# Design review: a minibinder against an ANTAR domain-containing protein

The target was an ANTAR domain-containing protein from an Actinomycetes bacterium.

Target sequence: MEVSSDGDGDGLAGREKRLEDLVVSLAEDNAHLQRALDSRILIEQAKGVLAERFALDVGDAFELLRRSARNNRVRLHDLAARVVESRVTPPEIDVPRPADSPAER

Starting binder sequence: SYIEVRLSRLYFEAIEDHMESGADPKFEKRFEYLKRLFKKVKSGKASEEEAKEFLKEAKKLLDELIND

A model of the two together, with the target as the first chain:
Amino acid sequence: MEVSSDGDGDGLAGREKRLEDLVVSLAEDNAHLQRALDSRILIEQAKGVLAERFALDVGDAFELLRRSARNNRVRLHDLAARVVESRVTPPEIDVPRPADSPAER
Amino acid sequence: SYIEVRLSRLYFEAIEDHMESGADPKFEKRFEYLKRLFKKVKSGKASEEEAKEFLKEAKKLLDELIND
């Protein structure tokens, strides 16, 4: 309820509906933005873990994580979560090696 | 509105953060479009339709970035 002292009756039901719609919309936006933030937190944590495990700078660790997720068709934040949750590096993390075999084509 | 401009900034910053970390290049064209539209929104020069367009496309792109 607005603190307004007039409680005007000609638009009260309409105003309440608009407020309810706004609250729902804002709650949806808040949840969406929270998921984006949580995803970034996990990714940054995974970058640190991979950087330490493979003696990479953070940029290279991010590229490793991103490439590994793409090549294995898994979501980046899901792979990042698995990296953070376990001391055993997920098999999807594919440390780059020089291509030395034509059969890989 | 004030709320709409603040939400637009939050969405743009979330997208920008993902893009600066090296998101898939397939998102670059959409990011550049949103960047131009956001400049209009934050300067107050966007029409109501343009502001709604920004939020609609920003929410869609952010969702795709998170789930990529």

All structures were modeled, and every effect on binding is a computed estimate that has not been tested experimentally.

## Polar contacts across the interface

The first candidate carried Gly22Asp/Lys59Met/Asn67Glu. In the starting binder, the Gly22 backbone hydrogen-bonded to target Arg66, Lys59 formed a salt bridge with target Asp29, and Asn67 hydrogen-bonded to target Arg75. With these mutations, what we saw was much looser predicted binding. No reliable pose emerged. Losing the salt bridge or the flexibility of a loop glycine could have contributed, but the effects were inseparable. The starting design remained the parent, the best design so far.

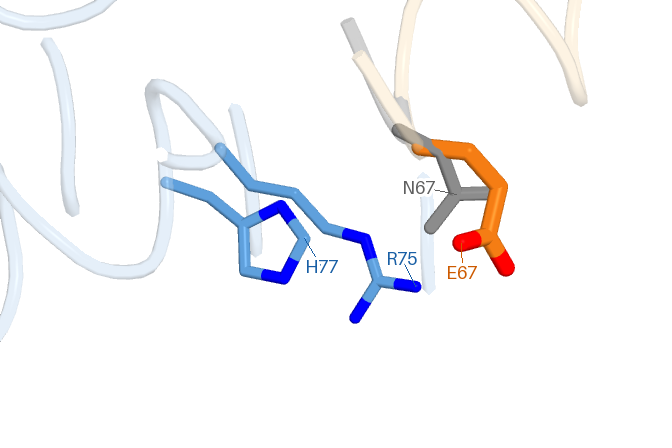
Asn67Glu overlaid on the parent's pose, with the old side chain gray, the new one orange, and target Arg75 and His77 blue. In every panel, a dashed line is a polar contact in that particular model; the description keeps to bonds found in a majority of the models.

Asn67Arg alone replaced the binder asparagine that bonded to target Arg75. Scored against the target, this candidate showed a loss in predicted affinity and was dropped. Arg67 made a backbone hydrogen bond with Arg75, while binder Ile66 lost its backbone bond to target His77. A long, positive side chain probably fitted less comfortably beside an arginine than the small, neutral amide had.

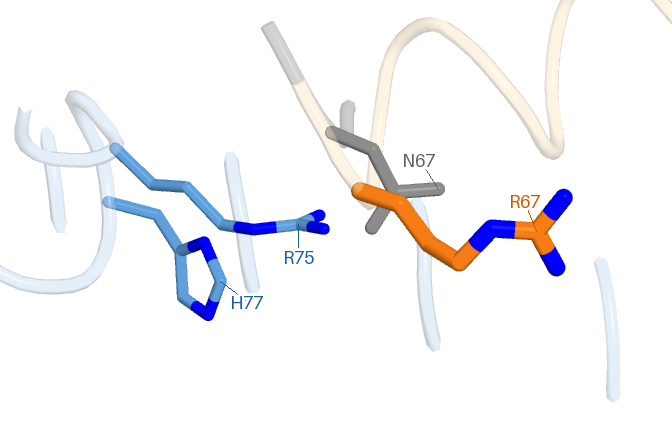
Asn67Arg beside target Arg75 and His77.

## Around target Asp29

Tyr11Phe removed the hydroxyl from a first-helix tyrosine that hydrogen-bonded to target Asp29 and His32 and lay against both, as well as Leu33. Introduced into the parent, it produced a large loss in predicted binding. The binder could no longer be placed with confidence. Since the ring remained, the hydroxyl's hydrogen bonding was probably an important anchor, and tyrosine was retained.

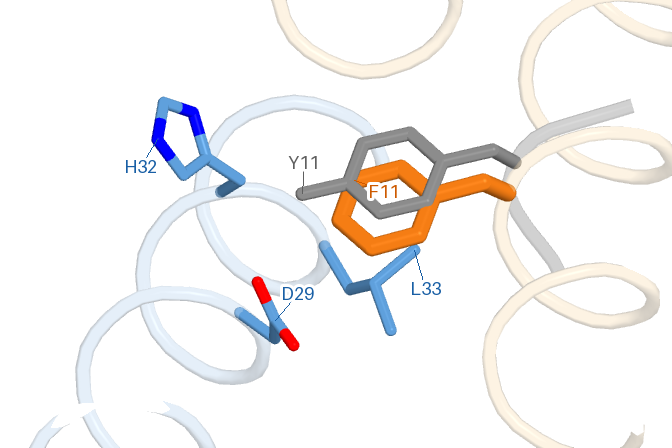
Tyr11Phe with target Asp29, His32 and Leu33.

Leu7Arg/Glu20Asn altered the same helix, where Leu7 rested against target Asp29 and Glu20 had no lasting target contact. With this pair in place, we saw tighter predicted binding, and the candidate became the parent. Arg7 formed a salt bridge with Asp29 and packed against target Leu26, while Asn20 found no steady partner. Binder Ile3 also met target Leu22, although binder Tyr11 lost its hydrogen bond to target His32. Arginine plausibly suited the site by offering a charged tip to the carboxylate and a hydrocarbon stem to the leucine, but neither mutation was tested alone.

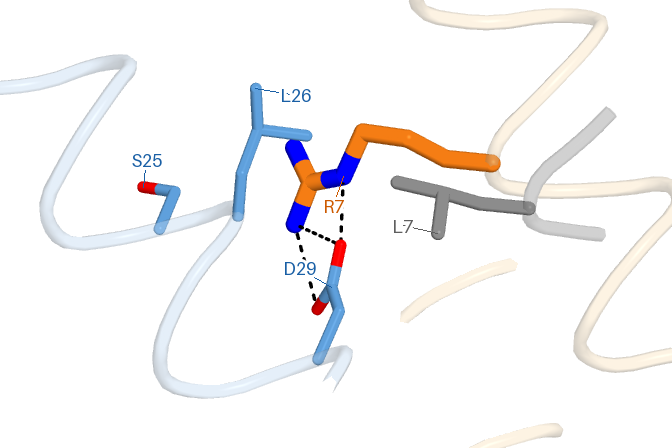
Leu7Arg with target Ser25, Leu26 and Asp29.

## The target helix and its flanking arginines

In Leu10Ile/Asp24Asn/Ile66Val, the outgoing Leu10 touched target Leu33, loop residue Asp24 paired with target Arg70, and third-helix Ile66 lay against target Ala36. The candidate scored a loss in predicted affinity and was set aside. Ile10 and Val66 kept those partners, and Val66 added a backbone hydrogen bond to target His77, but Asn24 lost the salt bridge. Either the missing charge or subtly poorer packing may have been responsible.

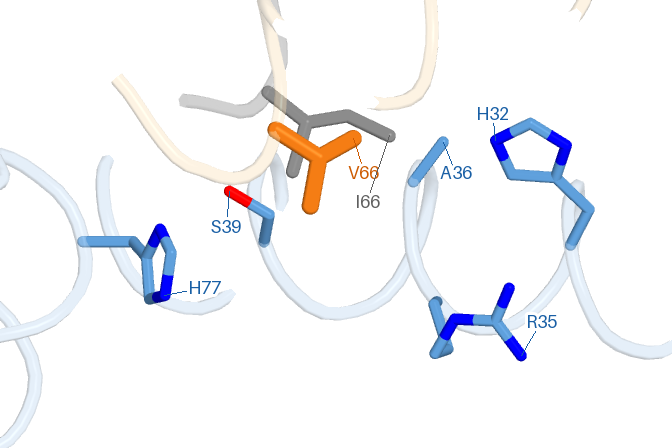
Ile66Val among target His32, Arg35, Ala36, Ser39 and His77.

Ser21Phe replaced a serine at the end of the binder's first helix that hydrogen-bonded to target Arg40. In the parent, it produced essentially no net change in predicted binding and was not adopted. The new ring leaned against Arg40, suggesting that the hydrogen bond was dispensable or that packing compensated for it.

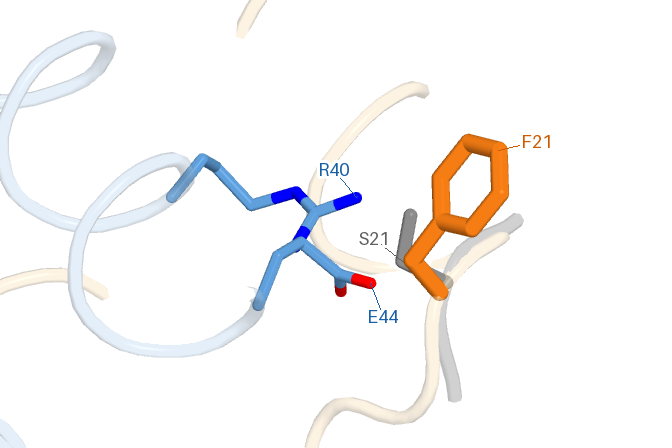
Ser21Phe near target Arg40 and Glu44.

Leu10Lys/Ser21Ala/Lys52Glu changed that serine again, along with the leucine against target Leu33 and a third-helix lysine with no persistent target contact. On introducing these, we saw tighter predicted binding, and all three were carried forward. Lys10 still packed against Leu33, presumably through its hydrocarbon stem. Ala21 only grazed target Arg40 and Phe62, and Glu52 had no steady partner. These contacts did not explain the gain.

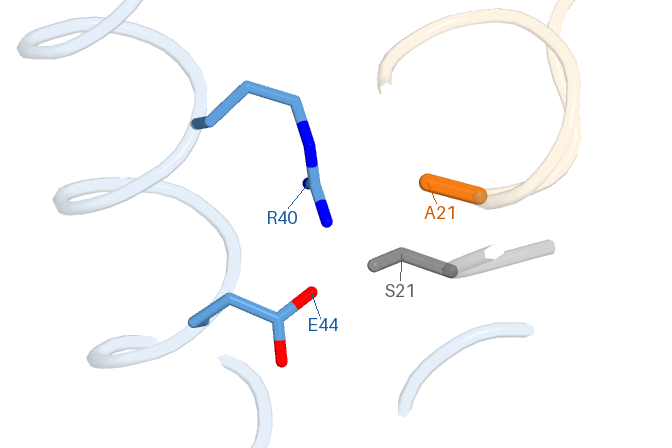
Ser21Ala near target Arg40 and Glu44.

Arg7Ile/Tyr11Asn/Asp63Gln replaced two binder residues that bonded to target Asp29 and together covered target Leu26, His32 and Leu33, plus an aspartate that brushed His32. Against the target, the candidate showed a large loss in predicted affinity and was discarded. It had no dependable pose. Removing both Arg7 and Tyr11 was the likely cause, consistent with Tyr11Phe.

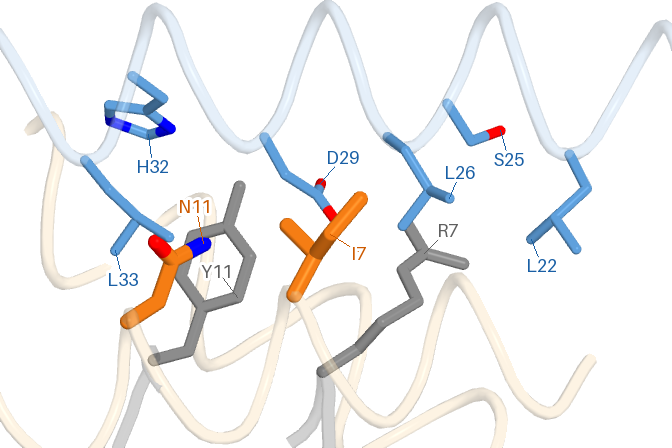
Tyr11Asn and Arg7Ile overlaid on the parent's pose, with target Leu22, Ser25, Leu26, Asp29, His32 and Leu33.

## Around target Ala36 and Arg40

His18Phe replaced a first-helix histidine that hydrogen-bonded to the backbone of target Ala36 and lay against target Arg40. Introduced into the parent, it produced a gain in predicted binding and was kept. Phe18 packed against both residues, and binder Ile66 regained its backbone hydrogen bond to target His77. The alanine methyl and arginine stem apparently offered a surface better served by a nonpolar ring than by a polar one.

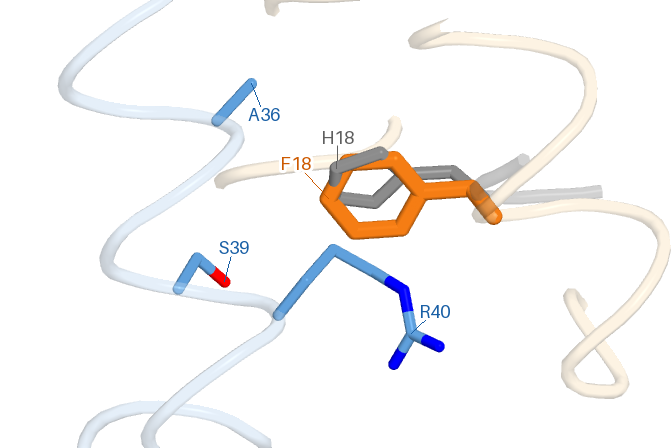
His18Phe with target Ala36, Ser39 and Arg40.

Lys10Leu/Asp17Glu changed the binder lysine on target Leu33 and the aspartate that packed and formed a salt bridge with target Arg40. With these introduced, we saw much looser predicted binding, so the parent stood. Leu10 maintained contact with Leu33, but Glu17 scarcely reached Arg40. The extra methylene may have misplaced the carboxylate despite preserving its charge, although the return to leucine could also have contributed.

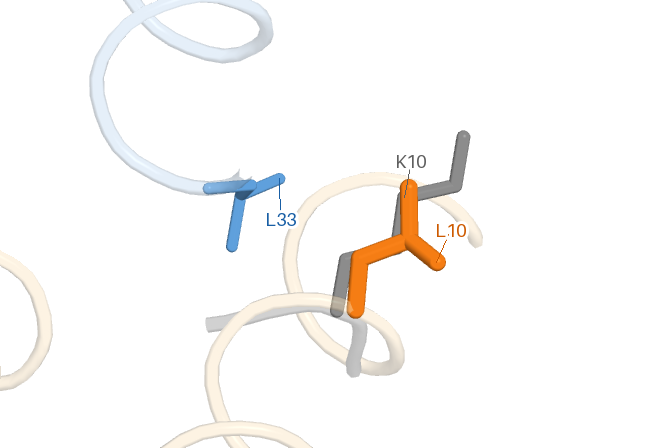
Lys10Leu beside target Leu33.

Phe18Leu/Lys59Thr removed the binder's ring over target Ala36 and Arg40 and its third-helix salt bridge to target Asp29. This candidate scored a large loss in predicted affinity and was not kept. Leu18 merely skimmed target Ala36, Ser39 and Arg40, and Thr59 only brushed target His32. Both replacements were probably too short to preserve the earlier interactions, but their shares of the loss were unknown.

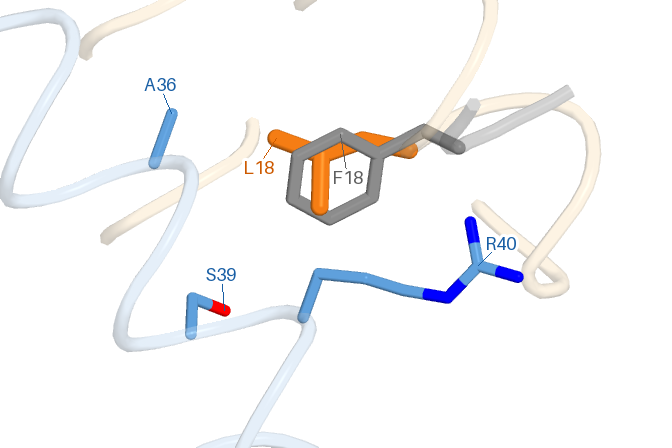
Phe18Leu with target Ala36, Ser39 and Arg40.

## Toward the two ends of the interface

Ile3Lys/Lys26Glu/Ile66Leu involved all three binder helices. Ile3 touched target Leu22, Lys26 had no stable target contact, and Ile66 packed against target Arg35 and Ala36 while making its backbone bond to His77. In the parent, the mutations produced a large loss in predicted binding and were rejected. No convincing pose was found. A charge beside Leu22 or altered branching at binder position 66 might have disturbed the packing.

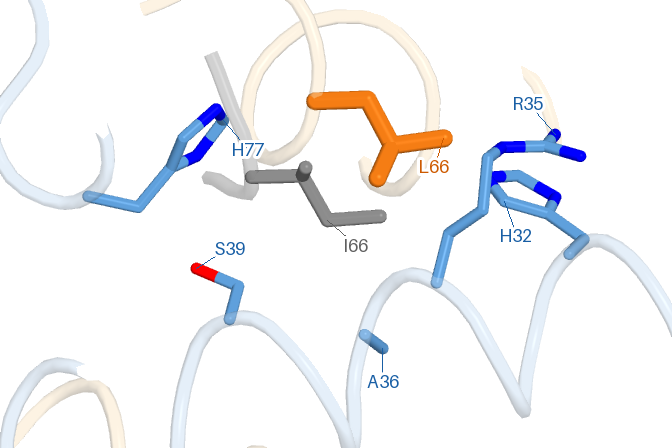
Ile66Leu overlaid on the parent's pose, with target His32, Arg35, Ala36, Ser39 and His77.

Asp24Gly removed a binder loop side chain that by then only grazed target Arg66. With glycine there, we saw roughly steady predicted binding, and the parent was unchanged. Gly24 made no lasting target contact, so the aspartate seemed to contribute little in this parent.

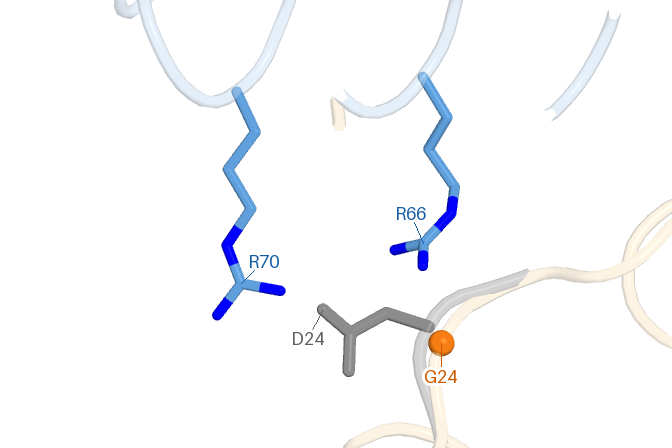
Asp24Gly near target Arg66 and Arg70.

In Arg7Leu/Lys10Phe/Asp68Gln, the outgoing Arg7 engaged target Leu26 and Asp29, Lys10 rested on target Leu33, and terminal Asp68 shared a backbone-to-backbone hydrogen bond with target Leu76. Scored against the target, the candidate showed a large loss in predicted affinity and was dropped. Its pose was uncertain. Losing the Arg7 salt bridge may have mattered, but the starting design had docked with Leu7, so the bulky Phe10 or the terminal change probably contributed too.

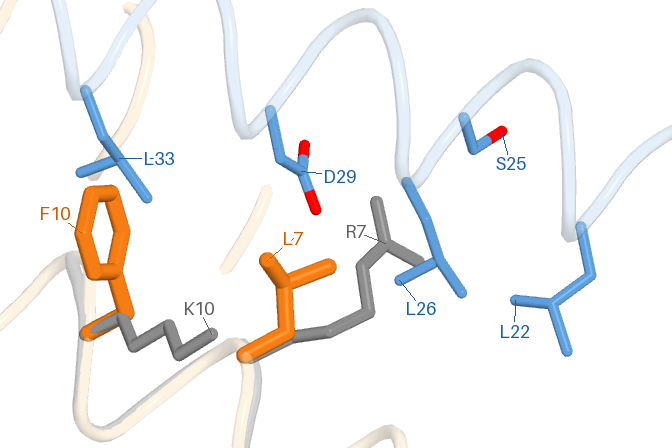
Arg7Leu and Lys10Phe overlaid on the parent's pose, with target Leu22, Ser25, Leu26, Asp29 and Leu33.

Asn67Ser/Asp68Trp changed the binder's C-terminus, where Asn67 packed against and hydrogen-bonded to target Arg75, and Asp68 made its backbone bond with target Leu76. Introduced into the parent, the pair produced a large loss in predicted binding and was not retained. Trp68 packed against target Arg66 and Leu76, and binder Lys59 and Asp63 gained contacts with target His32. However, Ser67 hardly touched Arg75, and the backbone bonds to target Leu76 and His77 disappeared. The new contacts apparently could not replace those hydrogen bonds with the target loop.

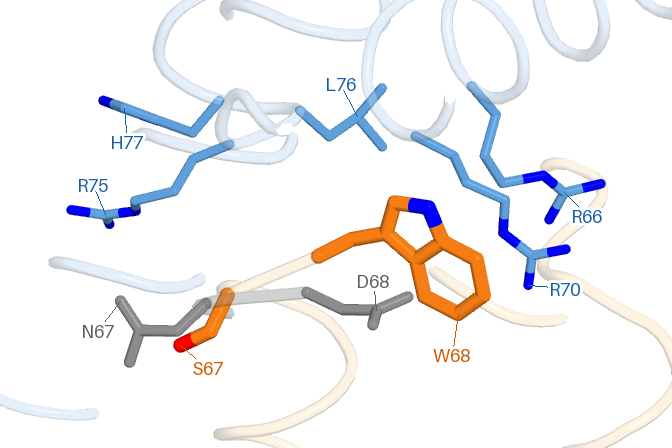
Asp68Trp and Asn67Ser with target Arg66, Arg70, Arg75, Leu76 and His77.

Ile3Asp/Arg7Tyr/Leu62Ile replaced the isoleucine on target Leu22, the arginine spanning target Leu26 and Asp29, and a third-helix leucine against target His32 and Ala36. With these mutations, we saw much looser predicted binding, and the parent was kept. The model gave no trustworthy pose. An acid beside Leu22, the lost salt bridge and the reshaped side chain at binder position 62 were all plausible causes.

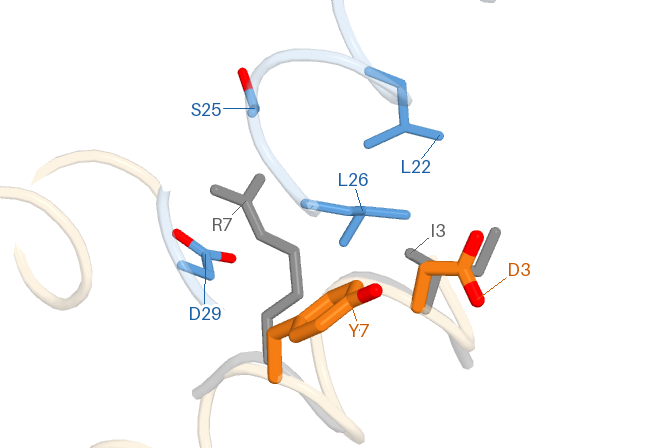
Arg7Tyr and Ile3Asp overlaid on the parent's pose, with target Leu22, Ser25, Leu26 and Asp29.

## The whole interface

The best design was the His18Phe candidate, which had accumulated Leu7Arg/Leu10Lys/His18Phe/Glu20Asn/Ser21Ala/Lys52Glu. Its predicted binding was far better than that of the starting design, and its interface was modeled with confidence.

Final binder sequence: SYIEVRRSRKYFEAIEDFMNAGADPKFEKRFEYLKRLFKKVKSGKASEEEAEEFLKEAKKLLDELIND

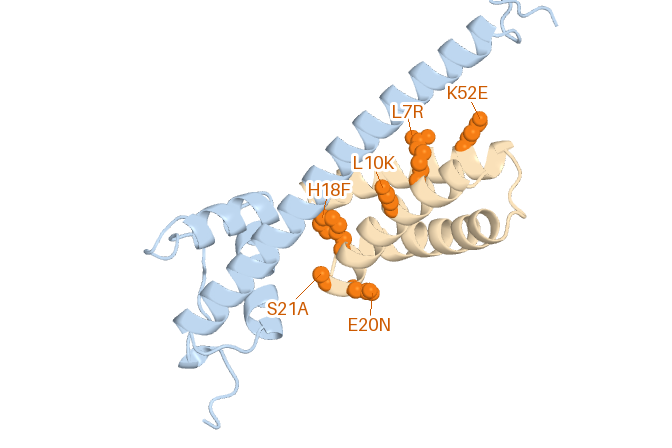
The final complex, with the target pale blue, the binder pale orange and side chains that differ from the start as orange spheres.

The predictions favored a binder that surrounded target Asp29 with positive side chains at positions 7 and 59 and a tyrosine hydroxyl at 11. At target Arg40, they favored a short acid at binder position 17 and a nonpolar aromatic ring at 18. Binder Ile3, Lys10, Leu62 and Ile66 supplied packing along the target helix, while Asn67 and backbone bonds at positions 66 and 68 held the target loop from Arg75 to His77. Binder positions 21 and 24 each tolerated a substantial change.

Single mutations argued against removing the Tyr11 hydroxyl or placing arginine at position 67. Combined mutations suggested, less directly, avoiding broken salt bridges to target Asp29 and Arg40, a charge at binder position 3, reshaped side chains at 62 and 66, and terminal bulk gained at the expense of backbone hydrogen bonds.